# A nanobody against an FHA domain-containing protein

The surface this nanobody covers is a patch of β-strands and neighbouring loops, where exposed hydrophobic side chains lie among charged ones. It belongs to an FHA domain-containing protein from unclassified Acidobacteriota. All structures and binding outcomes here were predicted by a model, and none was measured in an assay.

Target sequence: MTITITVTKGGPSSPLVYQLTQARTSIGRAGGGADIEIDDPQVSALHCAVGVTQDMVRLCDLDSANGTYLNGERVEAAELEHLTEFCLGSTWLVVTIVPKHFNVSENSI

Starting nanobody: DVQLQASGGGSVQAGGSLRLSCVASQNLTGDWFIGWYRQVPGSQRERVALIDRNRTHYAGSVEGRFTISRDNAKNSIYLQMNNLKPEDSAVYYCRAISIFEYWGQGTQVTVSS

Predicted starting complex, target first:
């Protein structure tokens, strides 16, 4: 799977796109040492993490001060699907999940 | 599934030391996010210390006094707590995260003045 996170409200005008290359990727406020840093003072230094397996993408809150929100509801954890949106502070994030295996030409086998 | 067994809590006077231990049912090397958290009844749970691969993170209130470590041969995680203060009194929990999160049961730490 190719997994990306797009950050759309954490800074000026342009969205930032991050490709996930690790089994676990942390998300947090800039300067806090997370893998993905968000320029938003309402985001905790280590706010949440996204775990990736062969067939699952899962969000887990790391006991953030202001919470992690999915569809307007605070969550401790949730499985993410393609185009799922979630919110940290006043920052919106979108996950995209593209299966690599099914996007490769099947005719070569 | 991962099971975590925390221990080492107890009562101590201010300025004292305690060492918490957390034994995991399996190896936690690699991309595990491993840490210690604490909670006072009626309050929100607070992150105390974390290991993220080779990086360590501490709450500002404990930095310089607490040290998180691990022993991969024993599947164990430790929190050395020095110069303890009454405000460090809480139930302490270990936590391990990969795709899912796992919590140990709490161990009570009580610091009297």
């Amino acid at each position: 799977m190719t997994i990306t996170i797009t950050v759309t409200k954490g800074g000026p005008s342009s969205p930032l796109v991050y490709q996930l290359t690790q089994a676990r990727t942390s998300i947090g406020r800039a300067g806090g040492g997370a893998d993905i840093e968000i320029d938003d003072p309402q985001v905790s230094a280590l706010h949440c993490a996204v775990g990736v397996t062969q067939d699952m993408v899962r969000l887990c809150d790391l006991d953030s001060a202001n919470g992690t929100y999915l569809n307007g509801e605070r969550v401790e954890a949730a499985e993410l699907e393609h185009l799922t949106e979630f919110c940290l502070g006043s920052t919106w994030l979108v996950v995209t999940i593209v299966p690599k295996h099914f996007n490769v030409s099947e005719n070569s086998i | 599934d991962v099971q975590l067994q925390a221990s080492g809590g107890g009562s101590v006077q201010a300025g004292g030391s305690l060492r918490l231990s957390c034994v995991a049912s399996q190896n936690l090397t690699g991309d595990w996010f491993i840490g210690w958290y604490r909670q006072v009844p009626g309050s929100q749970r607070e992150r105390v210390a974390l290991i993220d691969r080779n990086r360590t993170h501490y709450a500002g209130s404990v930095e310089g006094r607490f040290t998180i470590s691990r022993d991969n041969a024993k599947n164990s995680i430790y929190l050395q707590m020095n110069n303890l203060k009454p405000e460090d009194s809480a139930v302490y929990y270990c936590r391990a995260i990969s795709i899912f999160e796992y919590w140990g049961q709490g161990t009570q730490v009580t610091v009297s003045s």

Residues are numbered sequentially along each chain, without an antibody numbering scheme. The target's strands contributed R24, S26, R58 and C60, among others, and its loops included Q22, D35, L46 and L62. Every mutation was in the nanobody, and each mutant was compared with the baseline, the best design up to that point.

## F33→I

F33→I, in CDR1, was predicted to bind far better. Phenylalanine had rested against target R24, L46 and L62. Isoleucine kept R24 and L62, while the nanobody's D52 took up contact with L46. The smaller hydrophobic side chain may have let its neighbours settle closer. This mutant became the baseline.

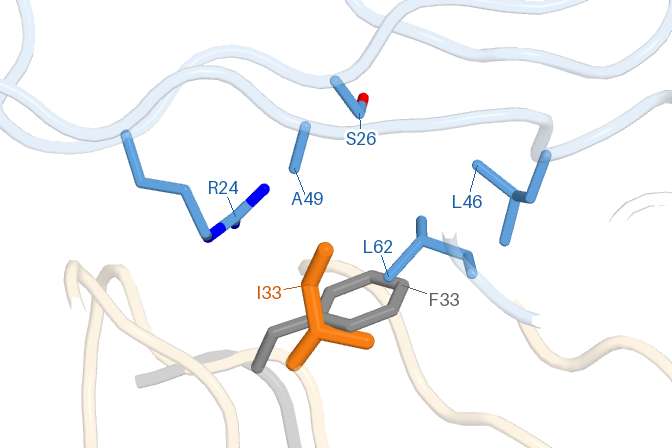
F33→I with target R24, L46 and L62, showing the old side chain in gray, the new in orange and target residues in blue. In every panel, a dashed line is a polar contact in that particular model; only those that persist from model to model count as bonds in the text.

## I97→P

With I97→P in CDR3, the modelled interaction got much weaker. Isoleucine had lain against target L62, but the mutant could not be placed reliably. Proline restricts the backbone and lacks an amide hydrogen, so it may have distorted the loop.

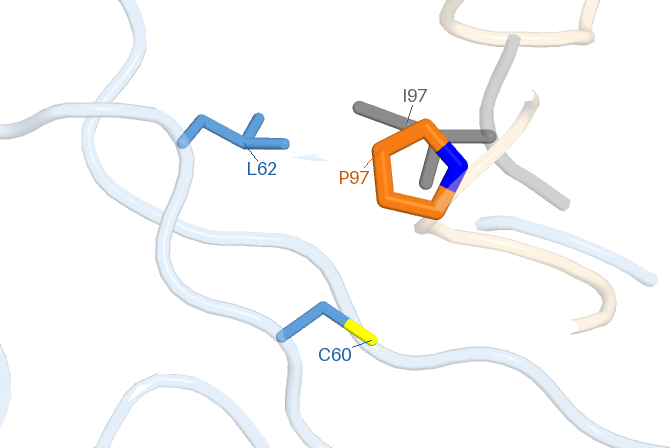
I97→P beside target C60 and L62.

## D52→S

The CDR2 mutation D52→S was expected to reduce affinity sharply. Aspartate had formed a salt bridge with target R24, hydrogen-bonded to S26 and touched L46. No dependable binding arrangement emerged with serine, which suggested that a neutral hydroxyl could not replace the carboxylate.

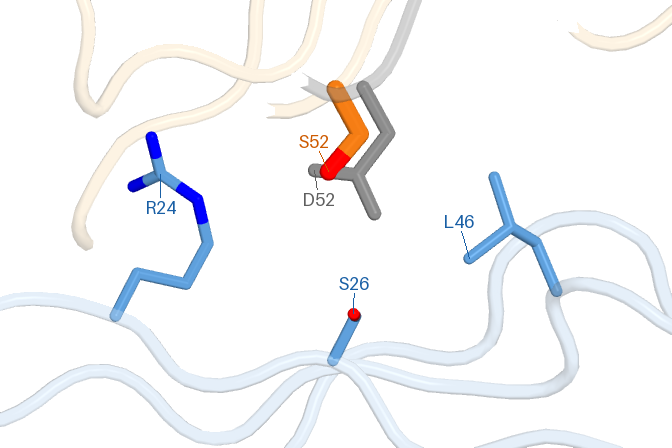
D52→S with target R24, S26 and L46.

## H57→Y

H57→Y, also in CDR2, was predicted to strengthen binding. Histidine had contacted only target L46. Tyrosine kept that contact, extended to G32 and A45, and hydrogen-bonded to the G32 backbone, so its longer reach probably suited these loops. Elsewhere, nanobody D31 gained contact with target A23, and I99 with target V52. The mutation joined F33→I in the baseline.

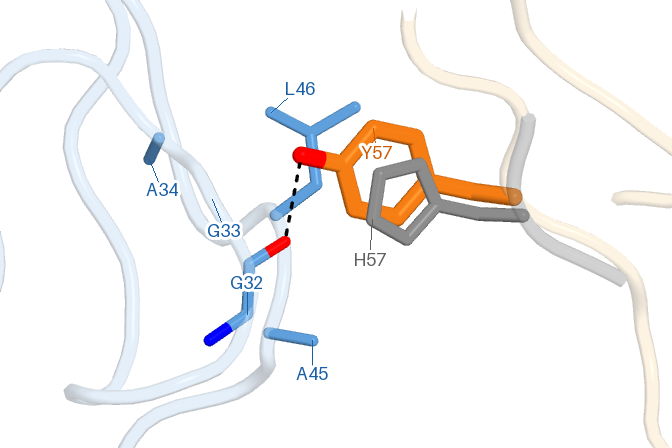
H57→Y among target G32, A45 and L46.

## R53→Y + I99→V

Combining R53→Y in CDR2 with I99→V in CDR3 made the modelled interaction far weaker. Tyrosine retained arginine's hydrogen bond to target Q22 and leaned on R24, but lost the salt bridge to D35 and the bond to the R24 backbone. Valine held target G51, V52, T53 and the backbone bond to R58, but lost packing against M56 and R58. Either mutation could have contributed.

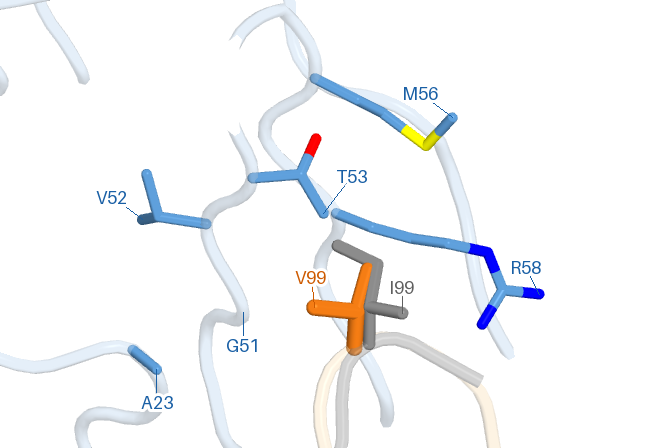
I99→V with target G51, V52, T53, M56 and R58.

## L50→M + R55→L

The CDR2 pair L50→M + R55→L was predicted to bind worse. Position 50 still touched target L46, position 55 still touched target G33, and nanobody R95 gained a hydrogen bond to the target's D61 backbone. These contacts did not explain the decline.

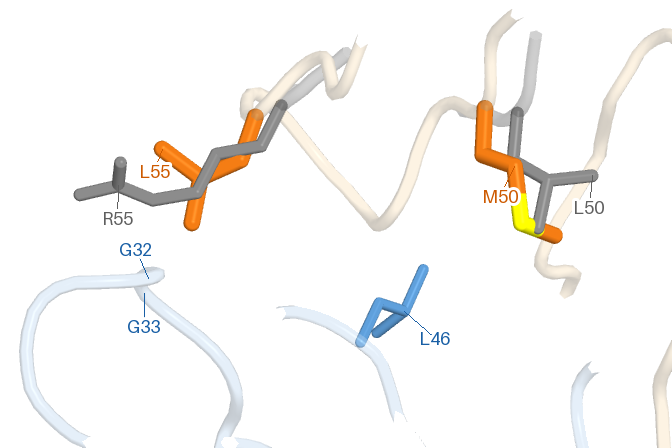
L50→M + R55→L near target G32, G33 and L46.

## D52→T

D52→T was predicted to weaken binding greatly. Threonine stayed against target L46 but gave up the R24 salt bridge and the S26 hydrogen bond. Neither removing the charge near target D35 nor gaining backbone hydrogen bonds elsewhere compensated. Together with serine, this pointed to a need for the carboxylate.

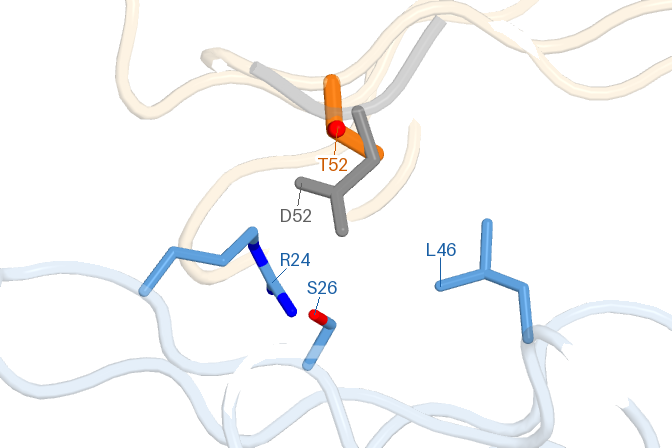
D52→T with target R24, S26 and L46.

## R53→G

For R53→G, the expected affinity fell steeply. Glycine made no lasting contact, whereas arginine had engaged target Q22, D35 and the R24 backbone. Those bonds apparently outweighed any repulsion between that arginine and the positive R24 side chain.

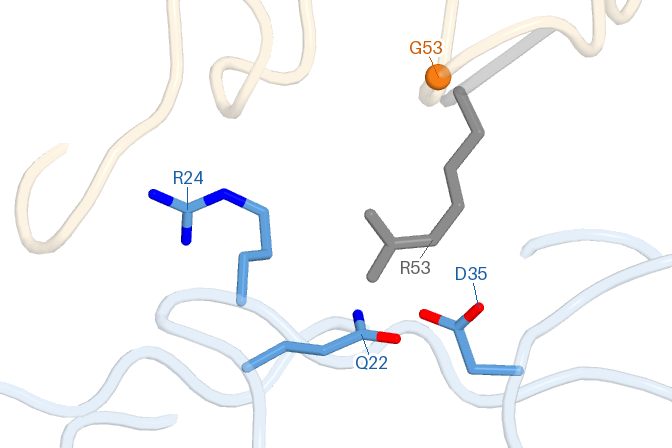
R53→G with target Q22, R24 and D35.

## R53→T

R53→T was predicted to bind much worse. Threonine only grazed target R24, leaving Q22 and D35 out of reach. Tyrosine, glycine and threonine all lost the D35 salt bridge and the R24 backbone bond, suggesting that this position needed length and positive charge.

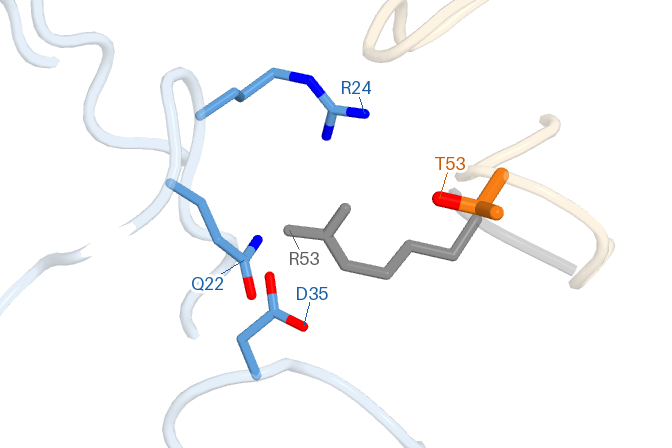
R53→T facing target Q22, R24 and D35.

## E101→G

E101→G, in CDR3, was expected to reduce affinity. Glutamate had only brushed target R58 and C60, and glycine kept a faint contact with R58. Nanobody D31 also slipped off target A23. Lost attraction to R58 or a looser loop might have been responsible, though such light contacts were thin evidence.

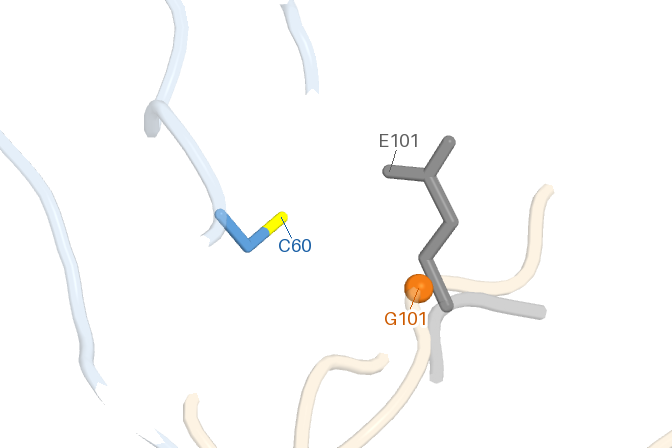
E101→G near target C60.

## I97→P + I99→V

The modelled interaction got far weaker with I97→P + I99→V in CDR3. The isoleucines had covered target L62 and the stretch from G51 to R58, but the mutant had no trustworthy placement. Proline alone had done the same, so valine's effect remained unknown.

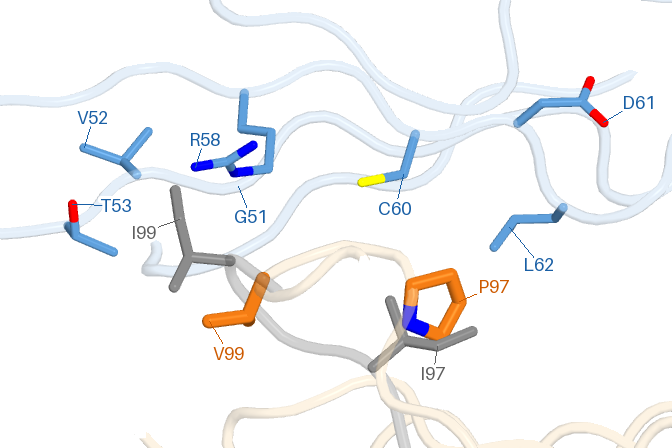
I97→P + I99→V with target G51, V52, T53, R58 and L62.

## Y57→A + I99→Y

Y57→A + I99→Y was predicted to weaken binding considerably. Alanine lost target G32 and A45 and scarcely reached L46. Tyrosine at 99 kept isoleucine's partners and added target V57 and a hydrogen bond to E79, while nanobody F100 lost target M56. Removing the ring at 57 plausibly hurt, but the two effects were not separated. Extra contacts did not guarantee a better prediction.

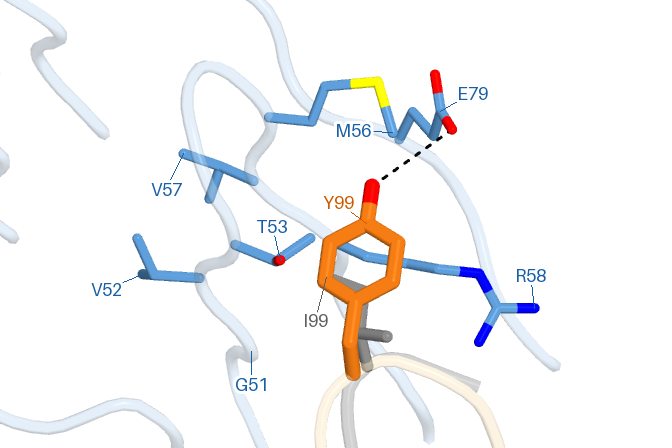
I99→Y with target G51, M56, V57, R58 and E79.

## F100→Y

F100→Y, in CDR3, left predicted binding essentially unchanged. Both rings lay against target M56 and R58, and the added hydroxyl found no target partner. The baseline kept phenylalanine.

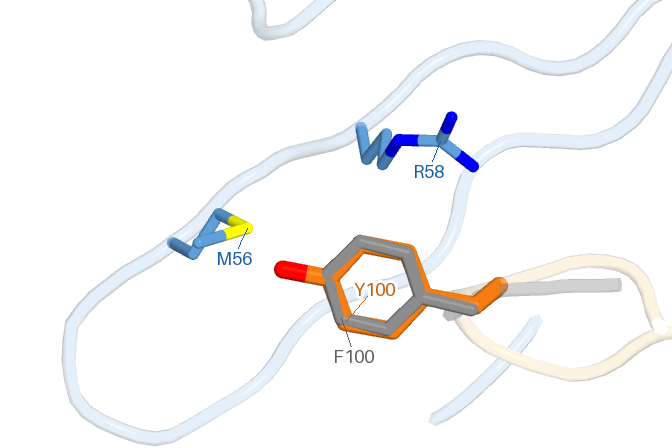
F100→Y against target M56 and R58.

## I97→L + S98→L

The CDR3 pair I97→L + S98→L was expected to enhance affinity. Position 97 shifted from target L62 to C60. Serine at 98 had just skimmed target G51, whereas leucine settled against A23 and R24. Nanobody D31 lost A23, and I99 lost its packing on target M56 and R58. The added hydrophobic coverage may have outweighed those losses, though neither leucine could be credited alone. Both entered the baseline.

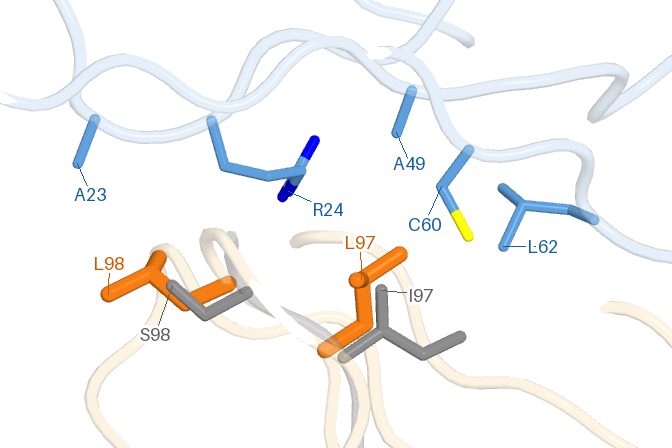
I97→L + S98→L with target A23, R24, C60 and L62.

## W32→T

With W32→T in CDR1, the modelled interaction got weaker. Tryptophan had made only glancing contact with target R24, and threonine made none that persisted. So small a loss explained little, and the large ring may instead have supported the loop's shape.

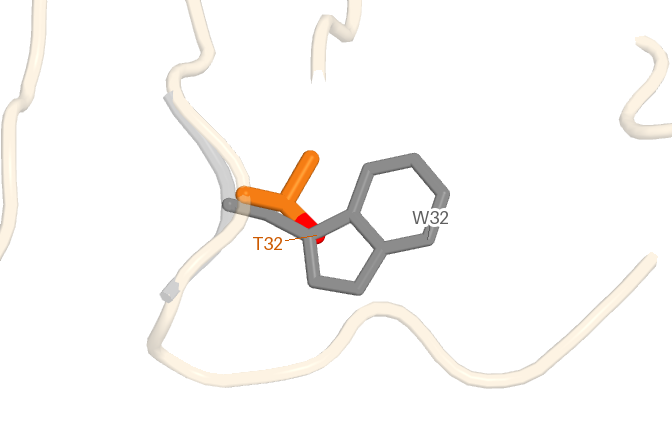
W32→T, with no target residue close enough to be drawn.

## D31→W + E101→S

D31→W in CDR1 plus E101→S in CDR3 was predicted to bind far worse. Tryptophan lay against target Q22 and A23, but position 31 lost its backbone hydrogen bond to R24. Serine gave up the salt bridge that glutamate made with target R58 in this baseline. Nanobody R53 also lost its hydrogen bonds to target Q22 and R24, perhaps displaced by the bulky ring. The mutations' separate effects were unresolved.

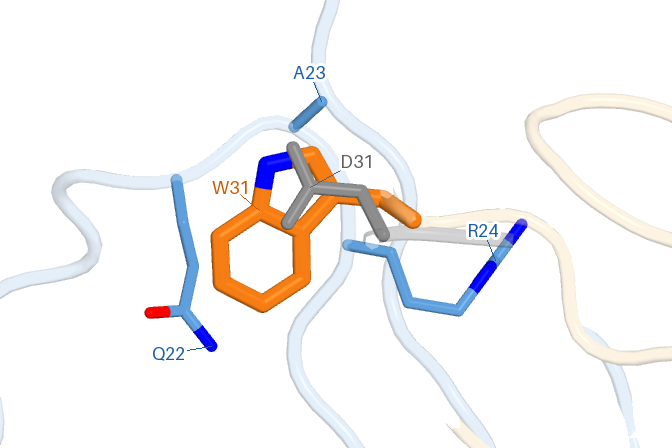
D31→W beside target Q22, A23 and R24.

## What this target wants from a binder

The best design carried F33→I + H57→Y + I97→L + S98→L. It was predicted to bind far better than the starting nanobody, with a confidently modelled interface.

Final nanobody: DVQLQASGGGSVQAGGSLRLSCVASQNLTGDWIIGWYRQVPGSQRERVALIDRNRTYYAGSVEGRFTISRDNAKNSIYLQMNNLKPEDSAVYYCRALLIFEYWGQGTQVTVSS

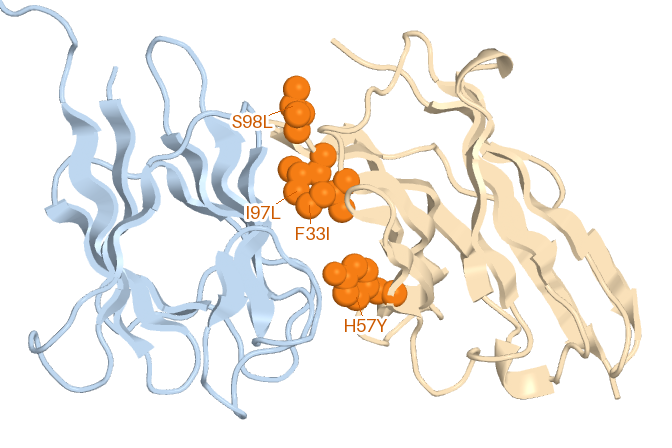
The final complex, with the target in pale blue, the nanobody in pale orange and the changed side chains as orange spheres.

The predictions favor a charged core in CDR2, with aspartate at 52 facing target R24 and S26, and arginine at 53 reaching target D35, Q22 and the R24 backbone. Around it, they favor isoleucine at 33 against target R24 and tyrosine at 57 across target G32, A45 and L46.

In CDR3, they favor the leucine pair at 97 and 98 over target C60, A23 and R24, and retaining isoleucine at 99 along target G51 to T53. Either phenylalanine or tyrosine suits position 100, and glutamate at 101 complements target R58.

The predictions argue most strongly against neutral replacements at 52 or 53 and proline at 97. They also discourage shrinking W32 or E101, even where their contacts look marginal.